Interviewer: What surface of the target does the binder cover?

Designer: A mostly helical surface, with adjoining loops, on an archaeal ArnR1-like winged helix-turn-helix domain-containing protein. Every structure and outcome here reflects a computed view of the interface, and none is a laboratory measurement.

Interviewer: The target sequence is: MTRDRRSKLDLYADILEAIKEKSRKTHIVYKANLNFKRCEDYLQELKDNGLIKVKAHSPLQWDVTEKGKEFLEKYDQLRDLLPR

The starting antibody Fv is: VH: QVQLQESGPGLVKPSQTLSLSCTVSGGFVISLDHSWSWIRQYPGKGLEWIGYIFVFGLTFYNPSLKSRITISQHTSENQFSLKLNSVTVADTAVYYCARKNDDDDDPDDPDIWGQGTMVTVSS VL: QSVLTQPPSASGSPGQSVTISCTGTSSDGDILDYVSWYQHHPGKAPKLIISEVSDRQSGVPDRFSGSKSGNTASLTVSGLQAEDEAEYYCSSDGSSPAQVFGGGTKLTVL

Predicted complex (target, then binder):
């Protein structure tokens, strides 16, 4: 897995978009271009902040929460308004 | 250039809540590329990370302190804050606020620090 | 208490080289892939000088270098100057939740 220079917020947005498409870990790693080991850390961080929740356990699957959807809306708005 | 300055009381009594603020100047507390950290240094000893906050209120706390910490972002004042509940003498330290660089997969590199503020917990 | 171990002190004469070690737990070499180094002069804010083992930060002289071998990361300061006298901390993102710091090394320039 090649690491790209993205902010953590960019990474979170990519993960949330990937979960909305398909919620399995291997898809999330592939679609969001993540280091496989770090994906678990990012998912835990998103869960701790209430942006995702567990949908199923066998296999482990995730859903984006309403707070997670609100994050994506605010992220898109902020990206449009602020220089990087 | 970005500068950070801590403010708050220098003396706090045991069992009270420590409240500190960090004012960001020369930049914005709202950032897609940076987060905002609290770190403390024990007298004559090393550094301990307390936690950090991203825009939109996303927080990450040191597990040993998590039950006592609240870090908040105050966009209109361009500040962020730390509250640490139920302090004891063990919480006596120099408290730093810092900008955390999050432009890659490893976000644990605070690059700009405040001057620090000494907080003593004593009766 | 820290998973990163540093010697408490180091010293050298002007113009010499000094190496400061930062040793992680023997079973997890990956903790050292993300080691950063901080310089802390008394009375000033800590300064990030090296990230990701060897990436020197902007404005940091090239006489500061970082490396890793096995379970040990190293900061080397060559061509020692009086202003290099400071405390030096290694840090890493640790396991799971938190950044951890080494105990610090007081570098004395003789």
């Amino acid at each position: 897995m090649t690491r790209d220079r993205r902010s953590k917020l960019d990474l979170y947005a990519d993960i949330l978009e990937a979960i909305k498409e398909k919620s399995r870990k291997t898809h999330i790693v592939y679609k969001a271009n993540l280091n496989f080991k770090r994906c678990e850390d990012y998912l835990q961080e998103l869960k701790d902040n209430g942006l995702i929740k567990v949908k199923a356990h066998s296999p482990l699957q995730w859903d984006v929460t309403e707070k997670g959807k609100e994050f994506l809306e605010k992220y898109d708005q902020l990206r449009d308004l602020l220089p990087r | 250039q970005v500068q950070l300055q801590e403010s708050g009381p220098g003396l706090v009594k045991p069992s009270q809540t420590l409240s500190l603020s960090c004012t960001v100047s020369g930049g914005f507390v709202i950032s897609l590329d940076h987060s905002w950290s609290w770190i403390r240094q024990y007298p004559g000893k090393g550094l301990e990370w307390i936690g950090y906050i991203f825009v939109f209120g996303l927080t990450f706390y040191n597990p040993s302190l998590k039950s006592r910490i609240t870090i908040s972002q105050h966009t209109s004042e361009n500040q962020f804050s730390l509250k640490l509940n139920s302090v004891t003498v063990a919480d006596t330290a120099v408290y730093y606020c810092a900008r955390k660089n999050d432009d890659d997969d490893d976000p644990d590199d605070p690059d700009i620090w405040g001057q620090g503020t000494m907080v003593t917990v004593s009766s | 208490q820290s998973v990163l171990t540093q010697p408490p002190s180091a010293s050298g004469s002007p113009g010499q080289s000094v190496t400061i070690s930062c040793t992680g737990t023997s079973s997890d070499g990956d903790i050292l892939d993300y080691v950063s180094w901080y310089q802390h002069h008394p009375g000033k804010a800590p300064k990030l000088i090296i990230s990701e083992v060897s990436d020197r930060q902007s404005g940091v002289p090239d006489r500061f270098s970082g490396s890793k071998s096995g379970n040990t990361a190293s900061l080397t300061v060559s061509g020692l100057q009086a202003e290099d006298e400071a405390e030096y901390y290694c840090s890493s993102d640790g396991s799971s939740p938190a950044q951890v710091f080494g105990g610090g090394t007081k570098l004395t320039v003789l």

Numbering runs sequentially along each chain. How does a candidate with heavy-chain L32V/D106Y fare?

Designer: The start has no reliable pose, so the old contacts are unknown. This candidate ranks about level, and the start remains the baseline, the design on which replacements are tried. Heavy-chain V32, in CDR-H1, rests against target L9 and L78, while Y106, in CDR-H3, finds no lasting partner. That hydrophobic contact brings no evident advantage.

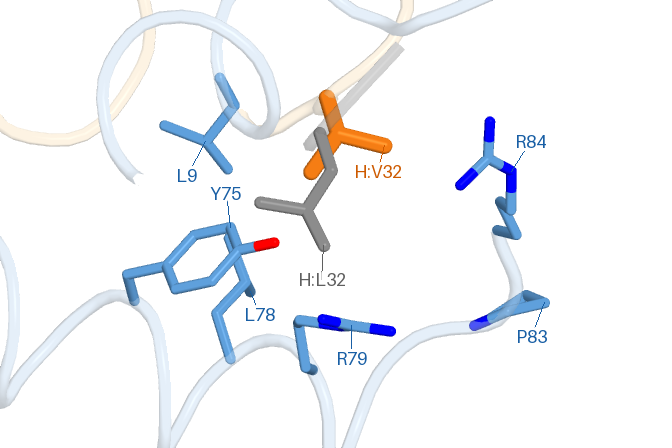
Heavy-chain L32V is shown near target L9 and L78, with the old side chain gray, the new one orange and target residues blue. In every panel, a dashed line is a polar contact in that particular model; some don't hold up in repeat predictions, and the text doesn't count them.

Interviewer: What about heavy-chain L58W/F60I?

Designer: Both sit in CDR-H2, with their original contacts again undefined. The candidate scores below the baseline and is dropped. It has no dependable placement either, so contacts cannot explain the decline.

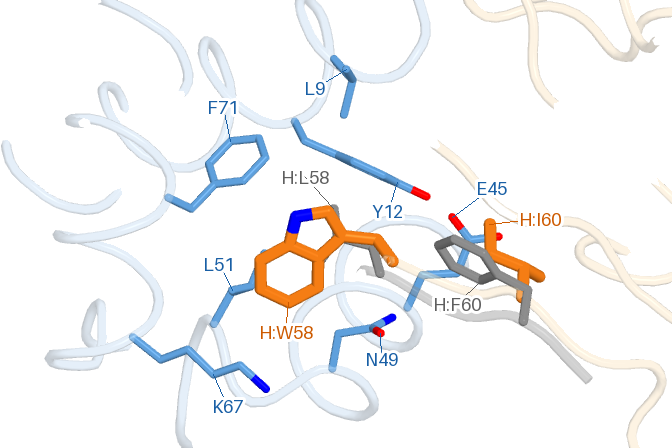
Heavy-chain L58W/F60I is shown with target Y12, E45, N49 and F71.

Interviewer: And heavy-chain F56Y with light-chain Y34I?

Designer: These add a hydroxyl in CDR-H2 and remove a ring in CDR-L1, at positions with no established partners. The pair ranks lower and is discarded. The pose stays uncertain, and neither replacement can be singled out.

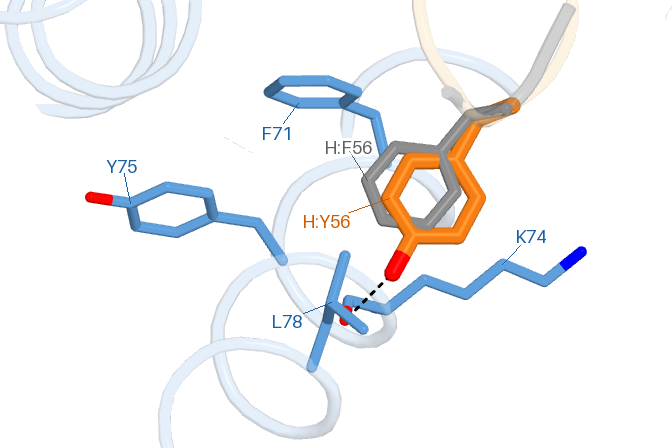
Heavy-chain F56Y is shown with target F71, K74, Y75 and L78.

Interviewer: How does heavy-chain L58I/D106E do?

Designer: Neither old residue has assignable contacts. This candidate ranks higher and becomes the baseline. In a pose that is now defined, heavy-chain I58 lies against target N49 and F71, and heavy-chain E106 forms a salt bridge with target R5. Glutamate's extra reach and isoleucine's different branching may both help, but their effects cannot be separated.

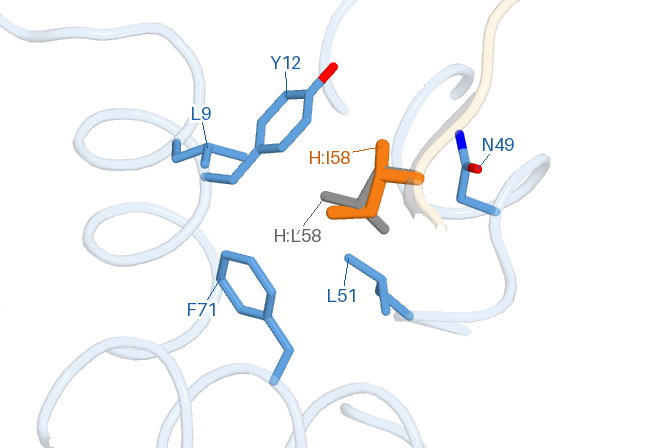
Heavy-chain L58I is shown with target N49, L51 and F71.

Interviewer: What happens with heavy-chain D33W/F54V/D105H?

Designer: In the baseline, D33 forms salt bridges with target R79 and R84, F54 packs against target K8 and L9, and D105 grazes target L11, R38 and Y42. The candidate scores below that design and is set aside. Its placement becomes unreliable, plausibly because it gives up charge pairing and aromatic packing together.

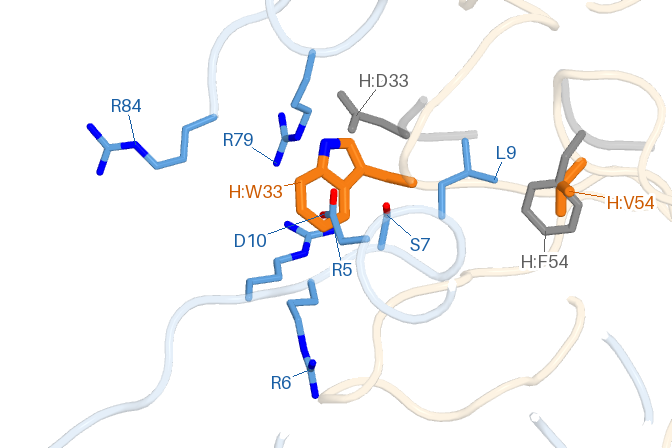
Heavy-chain D33W/F54V is shown with target L9, R79 and R84.

Interviewer: And heavy-chain D103Y/D104E with light-chain A98H?

Designer: In CDR-H3, D103 brushes target R5 and R6. Its neighbour D104 contacts target R6 and L11, pairs with the charge of R6, and has a backbone hydrogen bond to target Y42. Light-chain A98 has no consistent contact. The candidate ranks higher, and all three replacements carry forward.

Heavy-chain Y103 now lies against target R5 and S7. Heavy-chain E104 keeps the packing and salt bridge and bonds backbone to backbone with target R6, as heavy-chain D102 does with target K8. Light-chain H98 stays unengaged, and heavy-chain D33 loses its bridge to target R79. The likely benefit is main-chain pairing between CDR-H3 and the target's N-terminal stretch, though no single replacement can take the credit.

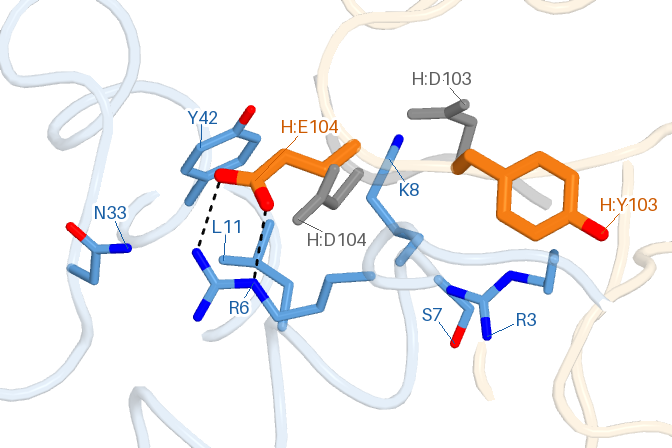
Heavy-chain D103Y/D104E is shown with target R6, S7, K8 and L11.

Interviewer: Where does heavy-chain D33G/I58F/Y103L land?

Designer: D33 sits near the like charge of target D10, I58 meets target N49, L51 and F71, and Y103 covers target R5 and S7. The candidate ranks lower, so the baseline holds. Heavy-chain G33 has no stable contact, L103 only skims the target, and F58 meets target L51, K67, F71 and K74. Despite some new contacts elsewhere, CDR-H1 loses packing against target Y75, L78 and R79, suggesting an unfavorable shift in how the antibody sits.

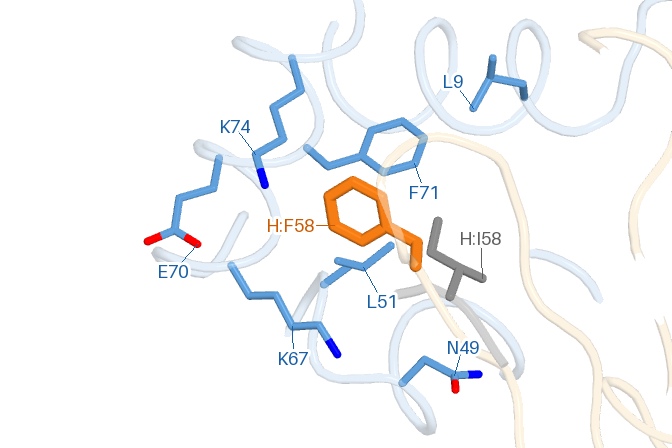
Heavy-chain I58F is shown with target L51, K67, F71 and K74.

Interviewer: What of heavy-chain D33N/Y103F with light-chain S95R?

Designer: Again D33 is near target D10 and Y103 against target R5 and S7, while light-chain S95 has no regular partner. The ranking is essentially unchanged, and the baseline stays. Heavy-chain F103 retains packing with target S7, which heavy-chain N33 just reaches, and light-chain R95 brushes target K37 and D41. Any relief of charge repulsion may be offset by lost packing, including that of light-chain P97 against target E45.

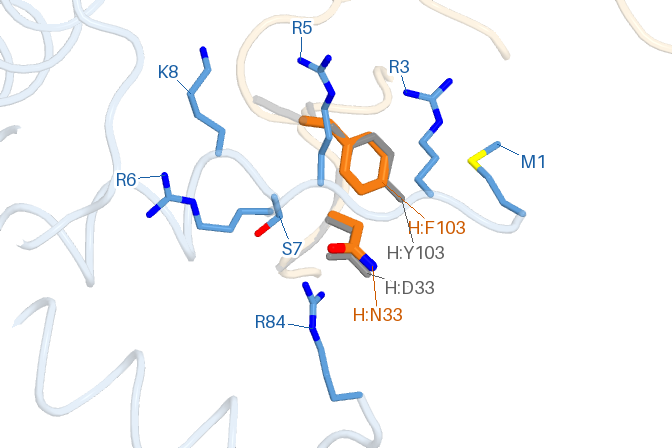
Heavy-chain D33N/Y103F is shown with target R5, R6 and S7.

Interviewer: How about heavy-chain I30V/F56L?

Designer: I30 touches target L78, and F56 sits against target F71, K74, Y75 and L78. This scores about even with the baseline and is not kept. Heavy-chain L56 reaches the same partners as the ring, while V30 only grazes target L78 and L82. An aliphatic side chain seems able to serve this largely hydrophobic patch too.

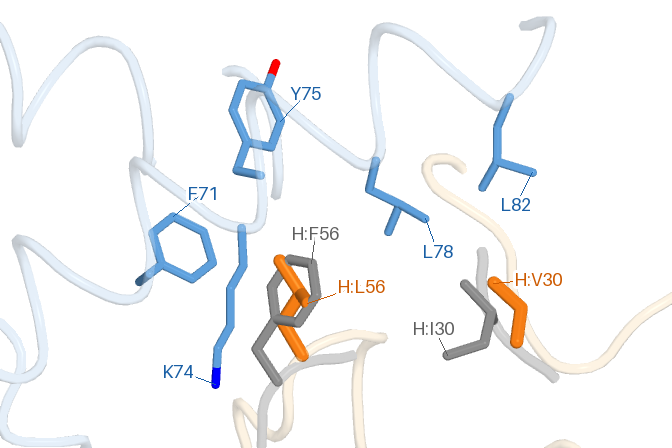
Heavy-chain I30V/F56L is shown with target F71, Y75, L78 and L82.

Interviewer: And heavy-chain F54I/D105V?

Designer: F54 lies against target K8 and L9, while D105 makes a salt bridge with target R38 and a hydrogen bond to target Y42. The pair scores below the baseline and is dropped. Heavy-chain I54 meets target Y12 instead, heavy-chain V105 meets target D4, and CDR-H1 loses some packing. Valine's side chain cannot make aspartate's polar bonds, which may contribute, as may losing the ring.

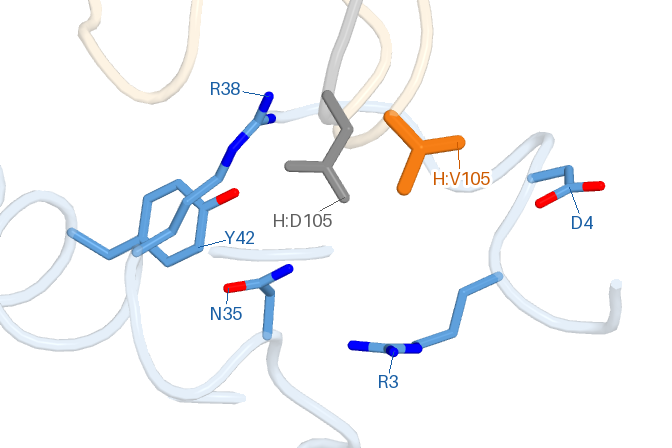
Heavy-chain D105V is shown with target D4, R38 and Y42.

Interviewer: What does heavy-chain I30E/L32S/F56D do?

Designer: I30 contacts target L78. L32 nestles among target L9, Y75, L78, R79 and L82, with a backbone hydrogen bond to target S7, and F56 covers target F71, K74, Y75 and L78. The candidate ranks far lower and is discarded. No trustworthy pose remains. Probably these charged and polar groups pay to shed water and find little compensation on a greasy surface.

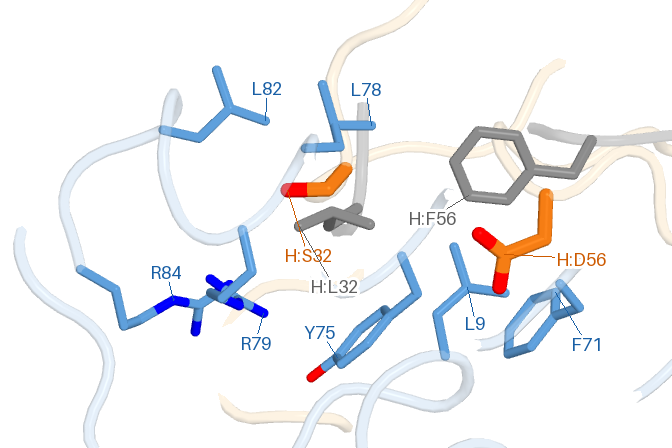
Heavy-chain L32S/F56D is laid onto the earlier design's pose beside target L9, F71, Y75 and L78.

Interviewer: What about heavy-chain V55L/P107Y with light-chain D93Y?

Designer: Heavy-chain V55 just reaches target L9, and the other two have no persistent contacts. The candidate scores above the baseline and takes its place. Heavy-chain L55 now packs against target L9, heavy-chain Y107 brushes target R38, and light-chain Y93 has no settled target partner. The longer leucine may fill a gap, although the other replacements could matter through loop shape.

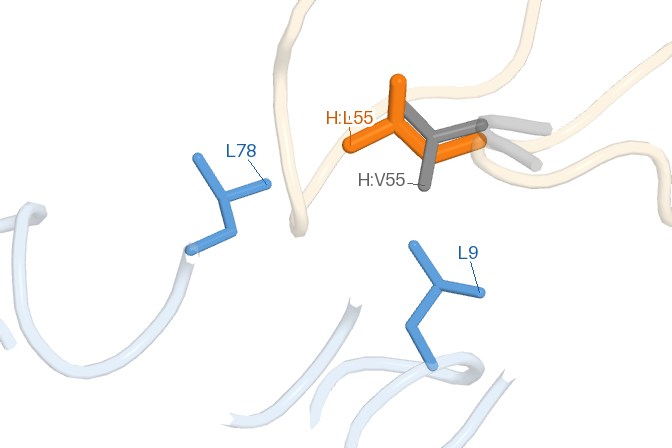
Heavy-chain V55L is shown with target L9 and L78.

Interviewer: And light-chain G94A/P97S?

Designer: Both are in CDR-L3, where G94 has no lasting contact and P97 lightly touches target E45. This ranks higher and becomes the baseline. The new residues engage no more than the old, but light-chain S96 now packs against target D41 and hydrogen-bonds to target E45. Heavy-chain D105 loses its salt bridge with target R38. Replacing glycine and proline alters backbone preferences, which may position the intervening serine better.

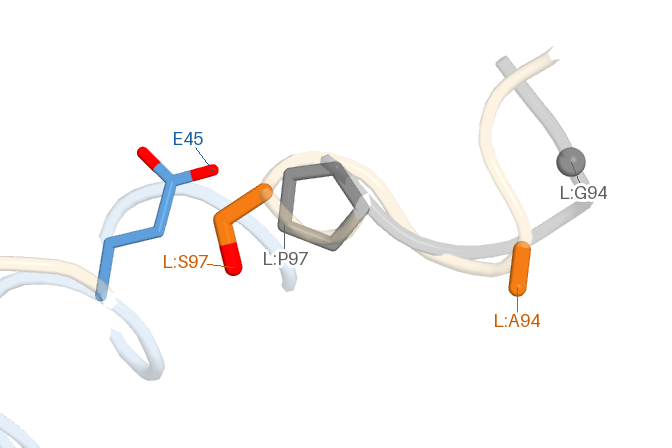
Light-chain G94A/P97S is shown with target E45.

Interviewer: How does heavy-chain D105Y/Y107F compare?

Designer: D105 touches target N35 and hydrogen-bonds to target Y42 through both side chain and backbone, while Y107 now rests on target R38. The candidate ranks lower and is not retained. Heavy-chain Y105 bonds to the backbone of target N33 and N35 and packs against target L34, N35, R38 and Y42. Heavy-chain F107 stays on target R38. Broader contact is thus no guarantee of improvement. Losing the side-chain bond to target Y42, or an acid near a basic surface, may outweigh it.

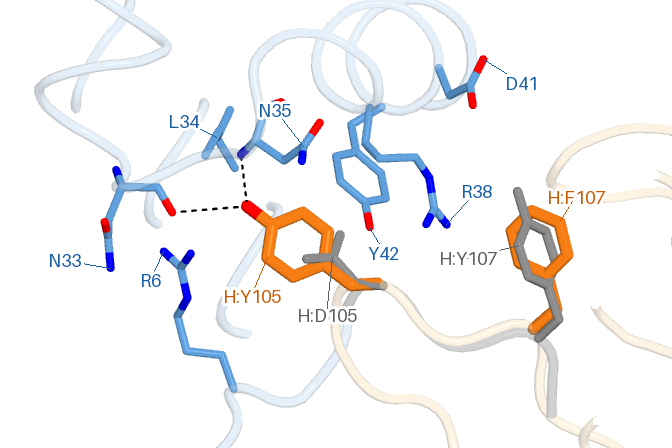
Heavy-chain D105Y/Y107F is shown with target N33, N35, R38 and Y42.

Interviewer: And heavy-chain F54M/K100A with light-chain G29I?

Designer: Only heavy-chain F54 has regular partners, target K8 and L9. The candidate ranks alongside the baseline, which stays. Heavy-chain M54 keeps those contacts and adds target Y12, while heavy-chain I30 loses its packing with target L78. Flexible methionine appears to be a workable substitute for the ring in this combination.

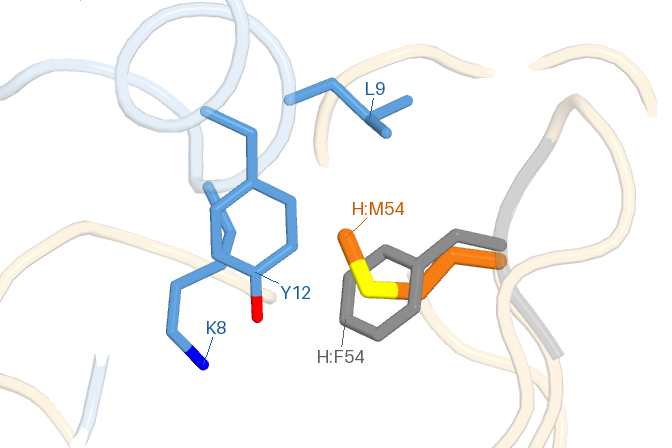
Heavy-chain F54M is shown with target K8, L9 and Y12.

Interviewer: What happens with heavy-chain F56G/G57S and light-chain S97D?

Designer: Heavy-chain F56 covers target F71, K74, Y75 and L78, heavy-chain G57 skims target N49 and K67, and light-chain S97 grazes target E45. The candidate scores far below the baseline and is dropped. It cannot be placed reliably. Stripping away the hydrophobic side chain is a plausible cause, though a changed CDR-H2 backbone or an acid beside target E45 could contribute.

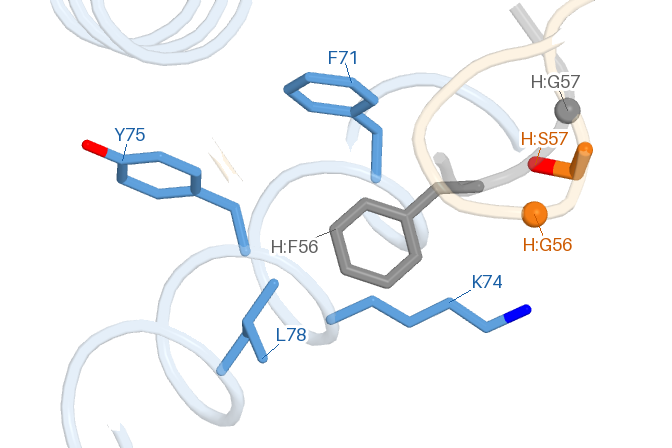
Heavy-chain F56G/G57S is shown with target F71, K74, Y75 and L78.

Interviewer: Which design is best overall?

Designer: The one carrying heavy-chain V55L/L58I/D103Y/D104E/D106E/P107Y and light-chain D93Y/G94A/P97S/A98H. It ranks far higher than the start, with a confidently predicted interface.

Its sequence is: VH: QVQLQESGPGLVKPSQTLSLSCTVSGGFVISLDHSWSWIRQYPGKGLEWIGYIFLFGITFYNPSLKSRITISQHTSENQFSLKLNSVTVADTAVYYCARKNDYEDEYDDPDIWGQGTMVTVSS VL: QSVLTQPPSASGSPGQSVTISCTGTSSDGDILDYVSWYQHHPGKAPKLIISEVSDRQSGVPDRFSGSKSGNTASLTVSGLQAEDEAEYYCSSYASSSHQVFGGGTKLTVL

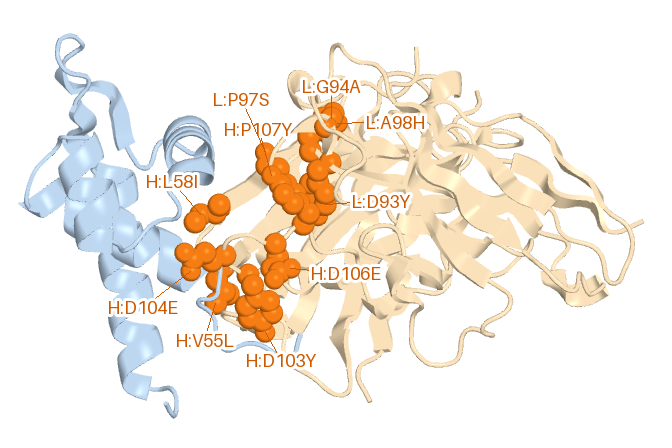
The whole final complex is shown with the target pale blue, the binder pale orange and side chains that differ from the start as orange spheres.

Interviewer: What does this target want from a binder?

Designer: The predictions favor hydrophobic side chains at heavy-chain 30, 32, 54, 55, 56 and 58, covering the patch around target L9, F71, Y75 and L78. Heavy-chain V30, M54 and L56 appear tolerated, whereas candidates with a large aromatic at heavy-chain 58, or valine or isoleucine at 54, rank lower.

Along the target's basic N-terminal stretch, they favor backbone pairing and acids. Heavy-chain D102 and E104 pair with the main chain of target K8 and R6, heavy-chain E104 and E106 reach target arginines, and aromatic heavy-chain Y103 lies alongside. Heavy-chain D105 bonds to target Y42, heavy-chain Y107 rests on target R38, and the small, polar light-chain S96 meets target D41 and E45.

Because the replacements come in groups, these preferences are inferences. They argue for keeping aspartate at heavy-chain 105 and, above all, against putting charged, small polar or glycine residues where heavy-chain I30, L32 and F56 meet the hydrophobic patch.